Target, a cytoplasmic protein from Bacillales: MNEIKLNSIYQQIAQTINETIPEEWSKVLMYGEIAEGTGTAFFFYYTSKSEVPIYSHDIPEIYSFNEEEYDKLWYQLLDELKLLSDEFKNNNQEQWTNLTFTLENTGKFKVDYDYEDLSDADDHERRVIWEYTRLGLLPESEYDKSILEEYLKKE

Starting binder: MIVYAASEEGARELLRALEEEYGGDIEAIKEAIEEIAEEEGNPGLEREARRLLRENLKYNWEYRRRR

A model of the two together, with the target as the first chain:
């Protein structure tokens, strides 16, 4: 594995996240998922103004951020995740299906790769669980609460 | 003509219809959302549909290259 190239990709991801957030931030947690020819990404970030993190796809509404400019950065983030996935493939490494990228405003970061087969997974359930385990966010709807309850039984 | 409410539920109905027609082609779906919202004079529908698109549709590099 070429560590210099991996670090370059991580720096591109961090830069894209920083360019997307239109205010000062302290910490970011990004979820990235790559499958055959498809992917998704989102992140939450913390500011000094609140302990409640802000969802990345709310940025256009919160800041009146131009929708196409936001999508350009979102596609760029997806392309960088694809580049990361291709680097693992090109070096015959085990293929992760999703990851969590944690970034601090100091530049310190961590990448947690997950190799779970997602072909039968429910995306909504996975998001409820990710938000709880990574951010400590509790679901509000009764449907989402039942998802978390079922997850906790299996712990 | 189907008229979609400027609400989360209306935006979901629109996206469901567009996903059936265009599959995972995000750019085609975005163009259709914009056109429908313009024809109906409904910018709120466009905002909600775009947000839900990002949340729920897996991006597909195959469709991007074909355009």
């Amino acid at each position: 594995m070429n560590e210099i190239k991996l670090n370059s990709i991580y720096q591109q991801i961090a830069q894209t996240i920083n360019e997307t957030i239109p205010e000062e931030w302290s910490k970011v947690l990004m979820y990235g998922e790559i499958a055959e020819g498809t992917g998704t990404a989102f992140f939450f970030y913390y500011t000094s103004k609140s302990e409640v993190p802000i969802y990345s796809h709310d940025i256009p509404e919160i800041y009146s951020f131009n929708e196409e400019e936001y999508d350009k950065l979102w596609y760029q983030l997806l392309d960088e995740l694809k580049l990361l996935s291709d680097e693992f493939k090109n070096n015959n490494q085990e293929q992760w299906t999703n990851l969590t990228f944690t970034l601090e405003n100091t530049g310190k970061f961590k990448v947690d790769y997950d190799y779970e087969d997602l072909s039968d997974a429910d995306d909504h359930e996975r998001r409820v669980i990710w938000e709880y385990t990574r951010l400590g966010l509790l679901p509000e709807s009764e449907y989402d609460k039942s998802i978390l309850e079922e997850y906790l039984k299996k712990e | 003509m189907i008229v979609y409410a400027a609400s989360e539920e209306g935006a979901r109905e629109l996206l469901r219809a567009l996903e059936e027609e265009y599959g995972g082609d995000i750019e085609a779906i975005k163009e259709a959302i914009e056109e429908i919202a313009e024809e109906e004079g409904n910018p709120g529908l466009e905002r909600e549909a775009r947000r839900l698109l990002r949340e729920n549709l897996k991006y597909n590099w195959e469709y991007r290259r074909r355009r």

All structures here are computed, and each outcome is a prediction about the modelled interface rather than a measurement.

## Mutant 1

Q: How does the starting binder respond to R to K at position 54 and W to S at position 61?

A: It ranks far worse. Binder R54, on helix 3, normally lies against target H57, Y70 and W74 and forms salt bridges with E67 and D71. Binder W61, in a loop, nestles among target I34, G37, T38, G39, L78 and K82, hydrogen bonding to D79 and, backbone to backbone, to G37. Serine probably cannot fill that space, but the mutant has no reliable placement, and either mutation could contribute.

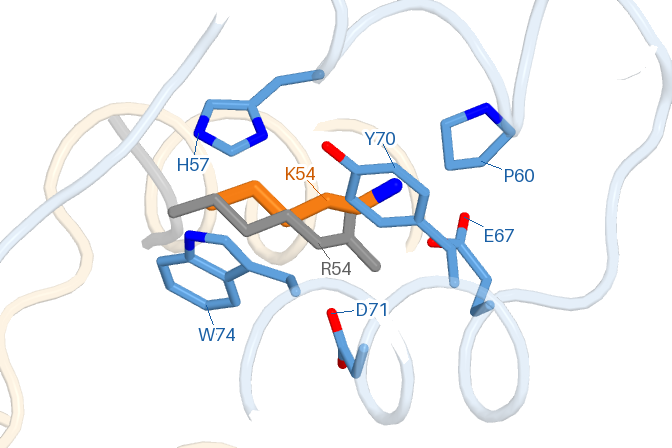
R to K at position 54, overlaid on the earlier pose, with the old side chain gray, the new one orange and target residues, including E67, D71 and W74, blue. Only one of the repeated predictions is pictured each time, with dashes for its possible hydrogen bonds; the text counts only contacts that most of the models share.

## Mutant 2

Q: What follows from K to M at position 58 and E to M at position 62?

A: The pair ranks worse. In the binder's loop, K58 pairs with target E33 and D123, while E62 only grazes target G37. The new pose is uncertain, but neutral methionine cannot form lysine's salt bridges, a plausible cost.

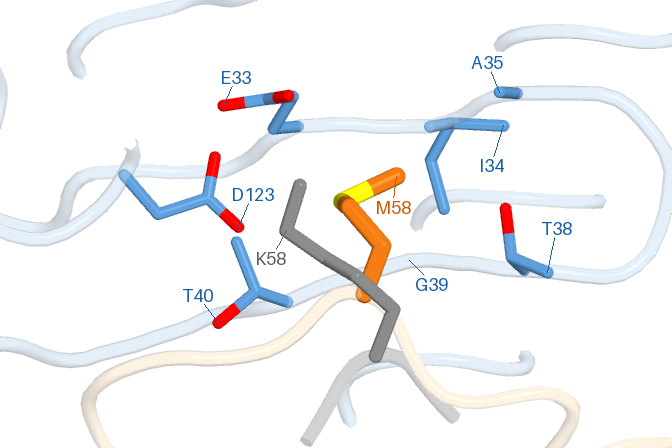
K to M at position 58, near target E33, T40 and D123.

## Mutant 3

Q: What does R to F at position 54 do alone?

A: The design ranks worse. Phenylalanine might suit the target's H57, Y70 and W74 rings, but it has no charge for E67 and D71. No dependable pose is available to check this explanation.

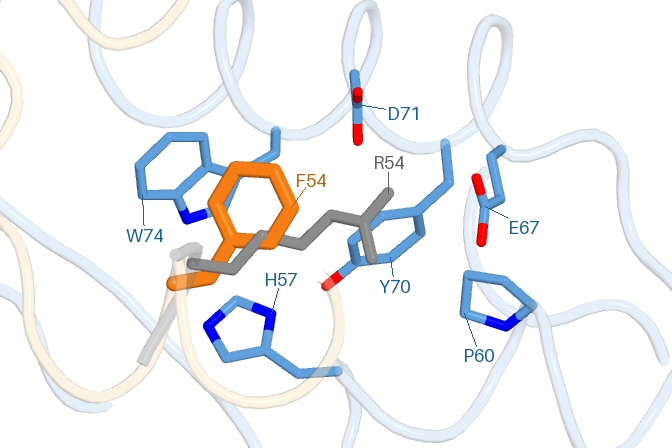
R to F at position 54, among target H57, Y70 and W74.

## Mutant 4

Q: How does Y to L at position 59 fare?

A: Leucine ranks worse. Like tyrosine at this loop position, it makes a backbone hydrogen bond with target G39 and touches Y75 and L78. Binder K58 even gains contact with target G39. The contacts do not explain the decline, though a broad ring may cover this surface better.

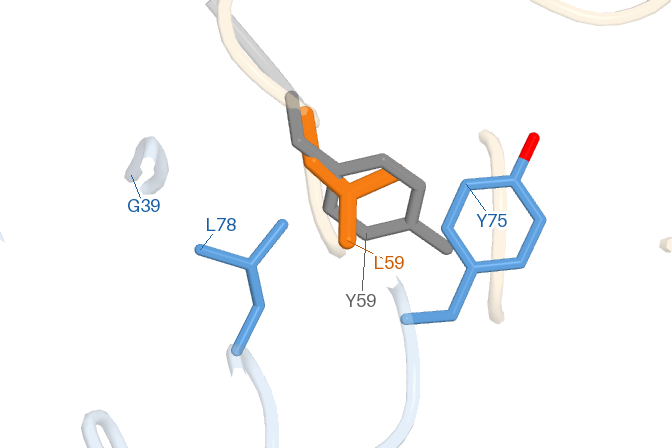
Y to L at position 59, beside target G39, Y75 and L78.

## Mutant 5

Q: What about R to V at position 54?

A: This ranks far worse, and the binder's placement is unclear. Short, neutral valine cannot supply the salt bridges to target E67 and D71, and probably reaches less of the neighboring aromatic surface.

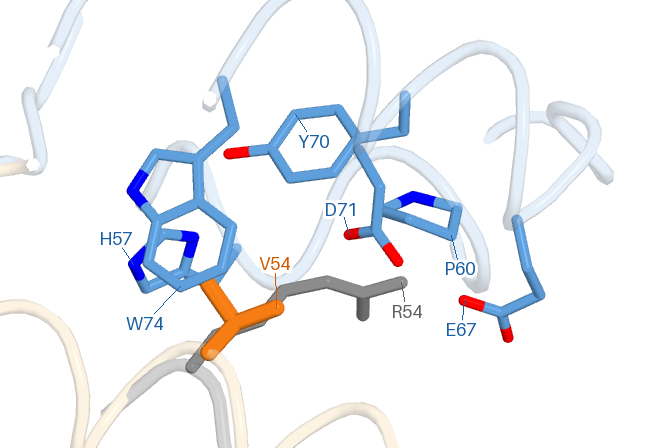
R to V at position 54, overlaid on the earlier pose near target E67, D71 and W74.

## Mutant 6

Q: What is the effect of Y to S at position 59?

A: Serine ranks worse, leaving the pose in doubt. Its backbone could still bond to target G39, but its small side chain offers little to Y75 and L78. Together with the leucine result, this suggests that the ring matters.

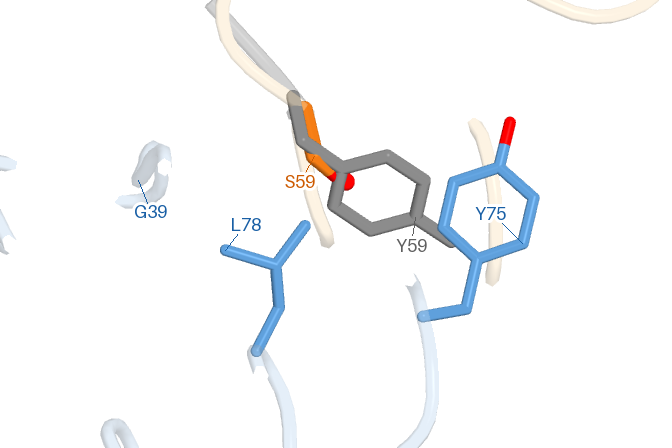
Y to S at position 59, with target G39, Y75 and L78.

## Mutant 7

Q: How do R to H at position 51 and R to K at position 54 fare together?

A: They rank worse, with no trustworthy pose. Binder R51 only brushes target H57 and D58, so suspicion falls on position 54. Lysine keeps the charge but lacks arginine's flat guanidinium group, which can both stack on rings and bond to acids.

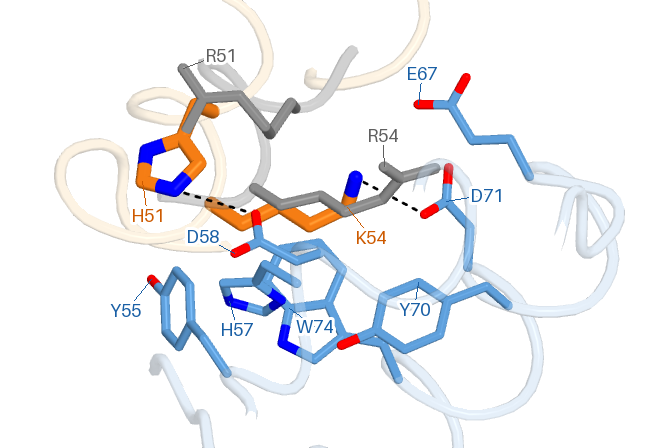
R to H at position 51 and R to K at position 54, near target H57, D58 and D71.

## Mutant 8

Q: What comes of W to N at position 61 with R to M at position 64?

A: The combination ranks worse. Asparagine is much smaller than the well-packed tryptophan, and methionine cannot keep binder R64's salt bridge to target D79. Either loss could matter, and the new arrangement is unresolved.

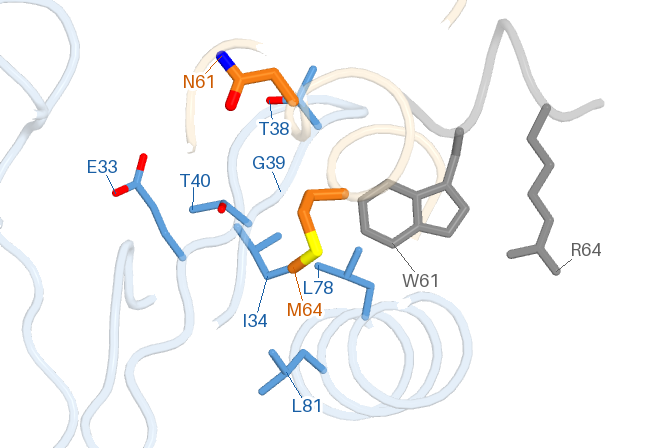
W to N at position 61 and R to M at position 64, overlaid on the earlier pose with target I34, T38 and L78.

## Mutant 9

Q: What if G to R at position 44 accompanies R to F at position 54?

A: The result ranks worse, as phenylalanine alone does. Binder G44 has no consistent target contact, and the uncertain pose gives no evidence that arginine there makes up for the missing salt bridges.

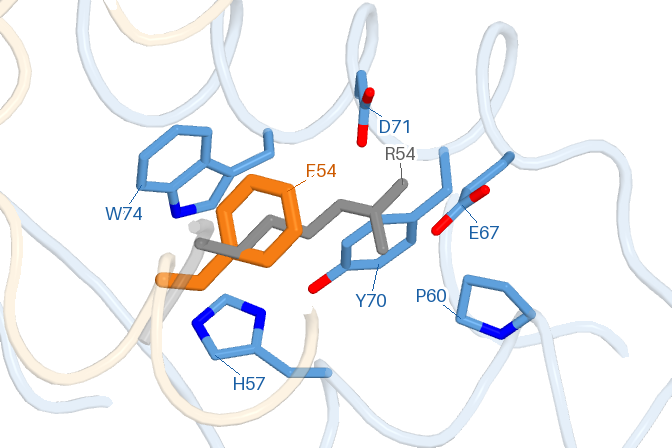
R to F at position 54, near target E67, D71 and W74.

## Mutant 10

Q: Where do K to D at position 58 and W to R at position 61 leave the design?

A: It ranks far worse and cannot be placed reliably. Aspartate would probably repel target E33 and D123, while arginine would bring charge to the spot where tryptophan meets the target's nonpolar I34 and L78.

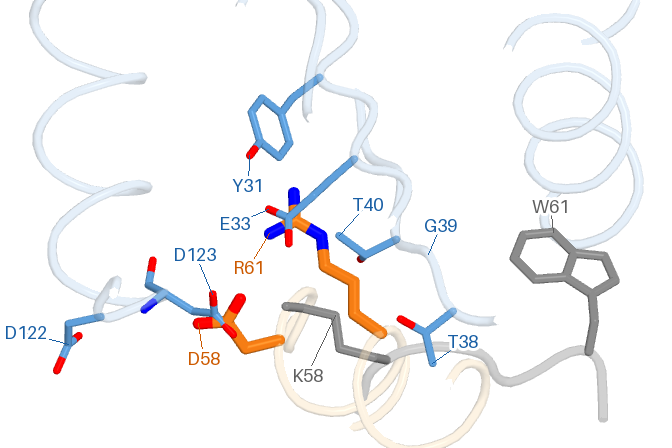
K to D at position 58 and W to R at position 61, overlaid on the earlier pose near target E33, T38 and D123.

## Mutant 11

Q: How about E to Y at position 55 with K to I at position 58?

A: This mutant ranks far worse. Binder E55 ordinarily hydrogen bonds to target Y55 and pairs with R127, while binder K58 pairs with target E33 and D123. The new geometry is doubtful, but losing both sets of salt bridges is a likely cause.

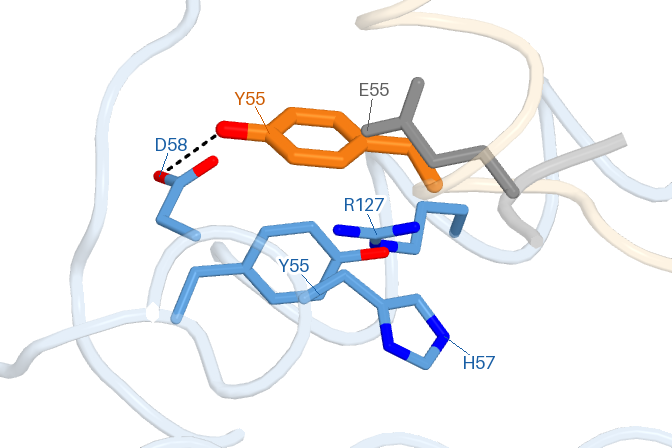
E to Y at position 55, beside target Y55 and R127.

## Mutant 12

Q: What happens with R to Q at position 54?

A: Glutamine ranks far worse and yields no clear pose. It can hydrogen bond, but apparently cannot match arginine's combination of reach, flat surface and charge for target E67 and D71.

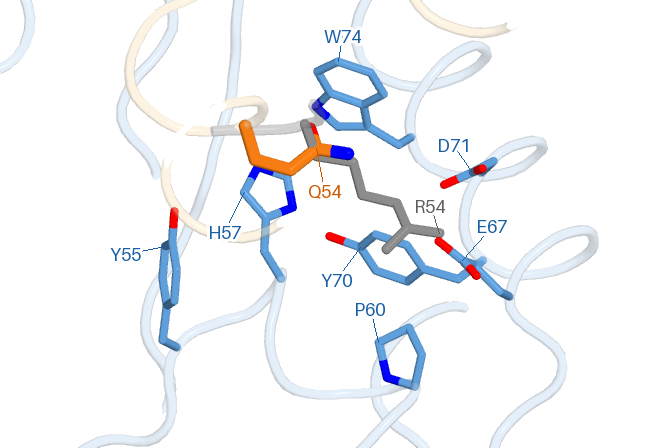
R to Q at position 54, near target E67, Y70 and D71.

## Mutant 13

Q: What does L to I at position 57 do?

A: It ranks better and becomes the running best. Neither residue at this loop position touches the target consistently. Elsewhere, binder R50 trades salt bridges with target E68 and D71 for one with E67, and binder K30 loses its bridge to target E68. These shifts do not clearly explain the gain, which may come from altered loop shape.

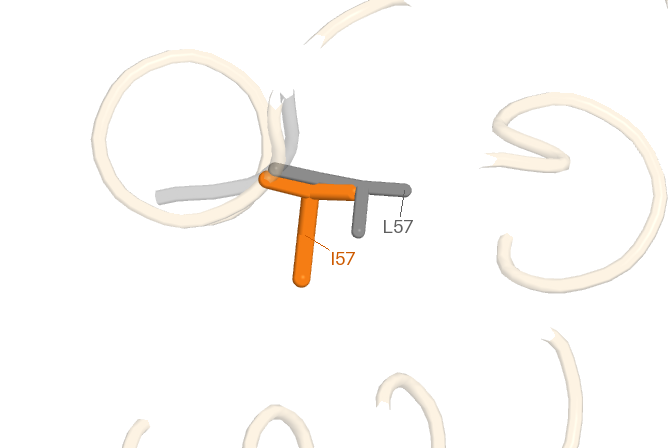
L to I at position 57, with no target residue close enough to draw.

## Mutant 14

Q: With binder I57 retained, how does R to L at position 64 fare?

A: The mutant ranks far worse. Leucine touches target Y75 but gives up the salt bridge to D79, and binder N60 loses contact with target T38. Gains elsewhere, such as binder Y59 meeting target W74, apparently cannot compensate, suggesting that positive charge near D79 is valuable.

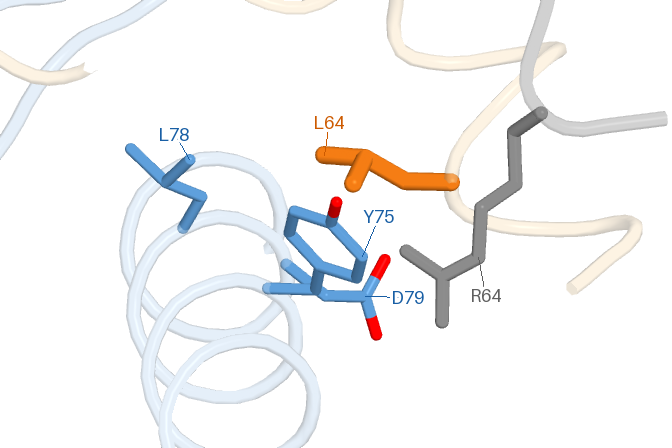
R to L at position 64, beside target Y75, L78 and D79.

## Mutant 15

Q: What results from E to R at position 34 with R to F at position 54?

A: The pair ranks better, and both mutations join the running best. Binder F54 loses arginine's salt bridges but rests against target H57, Y70, D71 and W74, with a backbone hydrogen bond to T40. Binder R50 regains target D71, while binder I26 and Y59 reach target Y75 and W74, respectively.

Binder R34 makes no lasting contact, though its charge may suit this acidic face. Since phenylalanine ranks worse in the starting binder, its effect here may depend on binder R34, I57 or both.

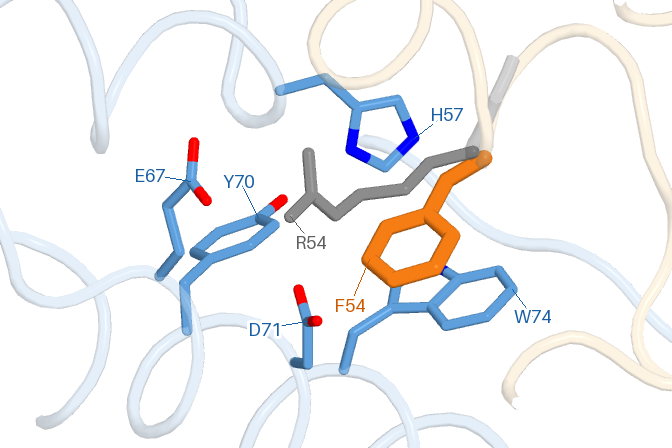
R to F at position 54, with target H57, Y70, D71 and W74.

## Mutant 16

Q: What do K to M at position 30 and A to G at position 32 bring?

A: The design ranks far better and is the new running best. On helix 2, binder M30 replaces a salt bridge to target D71 with packing against D71 and W74. Binder I26 shifts from target Y75 to W74, binder E27 trades its hydrogen bond to target Y75 for packing, and binder R34 meets target E68. Position 32 has no steady contact before or after. Nonpolar cover for target W74 may explain the gain, although neither mutation is tested alone.

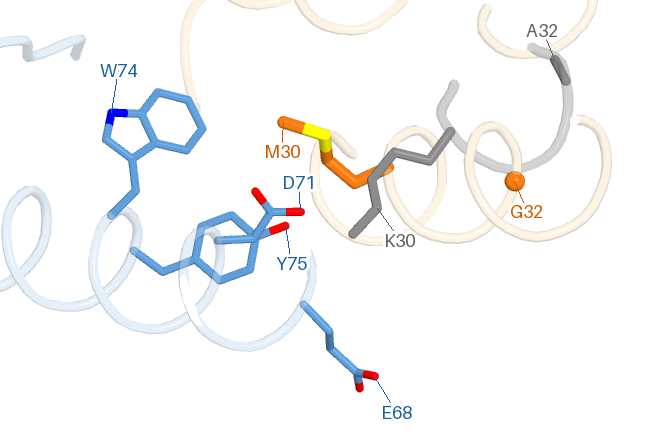
K to M at position 30 and A to G at position 32, with target D71, W74 and Y75.

## Mutant 17

Q: How do I to R at position 26 and F to I at position 54 compare with the running best?

A: Together they rank far worse, without a convincing pose. Binder I26 and F54 both lean on target W74, and F54 also meets target H57. Adding a charge and removing a ring probably disrupts that cluster.

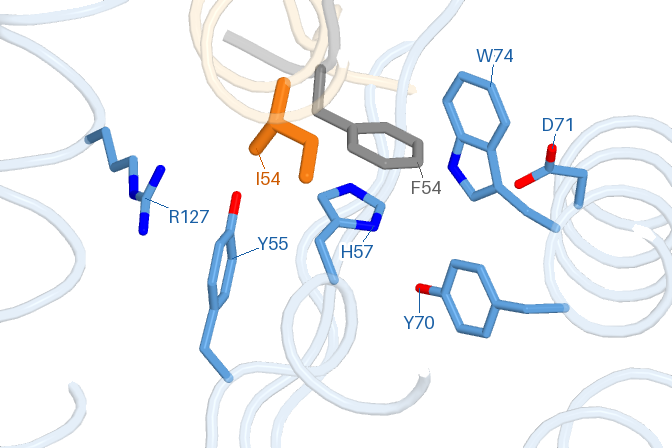
F to I at position 54, overlaid on the earlier pose near target H57, Y70 and W74.

## Mutant 18

Q: What about R to H at position 50 with N to S at position 60?

A: This pair ranks far worse. Shorter, mostly neutral histidine is unlikely to keep binder R50's bridges to target E67 and D71, and serine may lose binder N60's contact with target T38. The pose is uncertain, and the two effects cannot be separated.

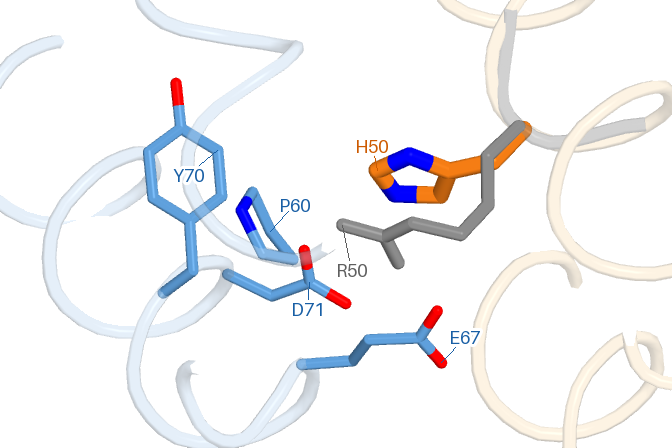
R to H at position 50, overlaid on the earlier pose beside target E67 and D71.

## Mutant 19

Q: What follows from E to I at position 48 and F to R at position 54?

A: The mutant ranks about the same, so neither mutation is kept. Binder position 48 stays without steady contact. Restored R54 keeps target H57 and W74, adds Y70, and bridges to E67 and D71. Binder R51 gains a bridge to target D58, but binder R34 loses target E68 and D71, so gains and losses may cancel.

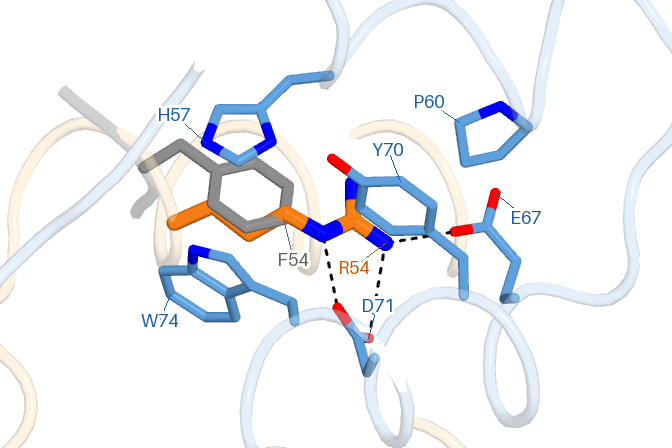
F to R at position 54, among target H57, E67, D71 and W74.

## What this target wants

The best design overall is mutant 16: MIVYAASEEGARELLRALEEEYGGDIEAIMEGIREIAEEEGNPGLEREARRLLFENIKYNWEYRRRR

It ranks far better than the start and has a confidently predicted interface. It carries K to M at position 30, A to G at position 32, E to R at position 34, R to F at position 54 and L to I at position 57.

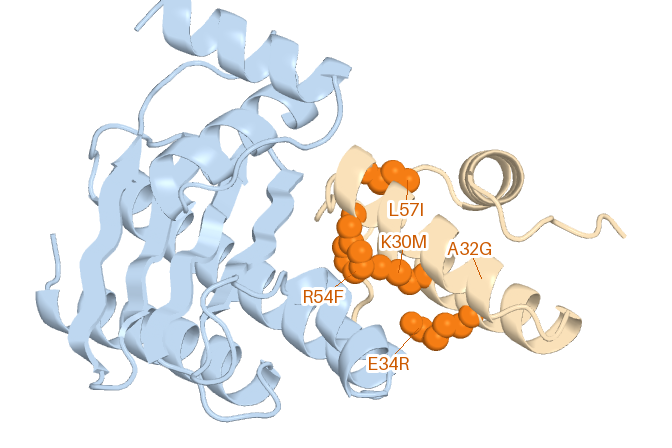
The final complex, with the target pale blue, the binder pale orange and side chains that differ from the start as orange spheres.

The predictions favor a binder loop with large aromatics: Y59 against target Y75 and L78, and W61 among target I34, L78 and K82, with their backbones bonded to target G39 and G37. They also favor positive side chains facing the target's acids: binder K58 for E33 and D123, binder R64 for D79, binder R50 for E67 and D71, and binder R34 for D71. Around target W74, the best design places nonpolar I26, M30 and F54, and its I57 appears to help indirectly.

Binder position 54 suits arginine or, in the later setting, phenylalanine. The predictions argue against valine or glutamine there, against shrinking the loop's aromatics, and against removing or reversing the positive charges at positions 50, 58 and 64, though the evidence for positions 50, 58 and 61 comes only from paired mutations.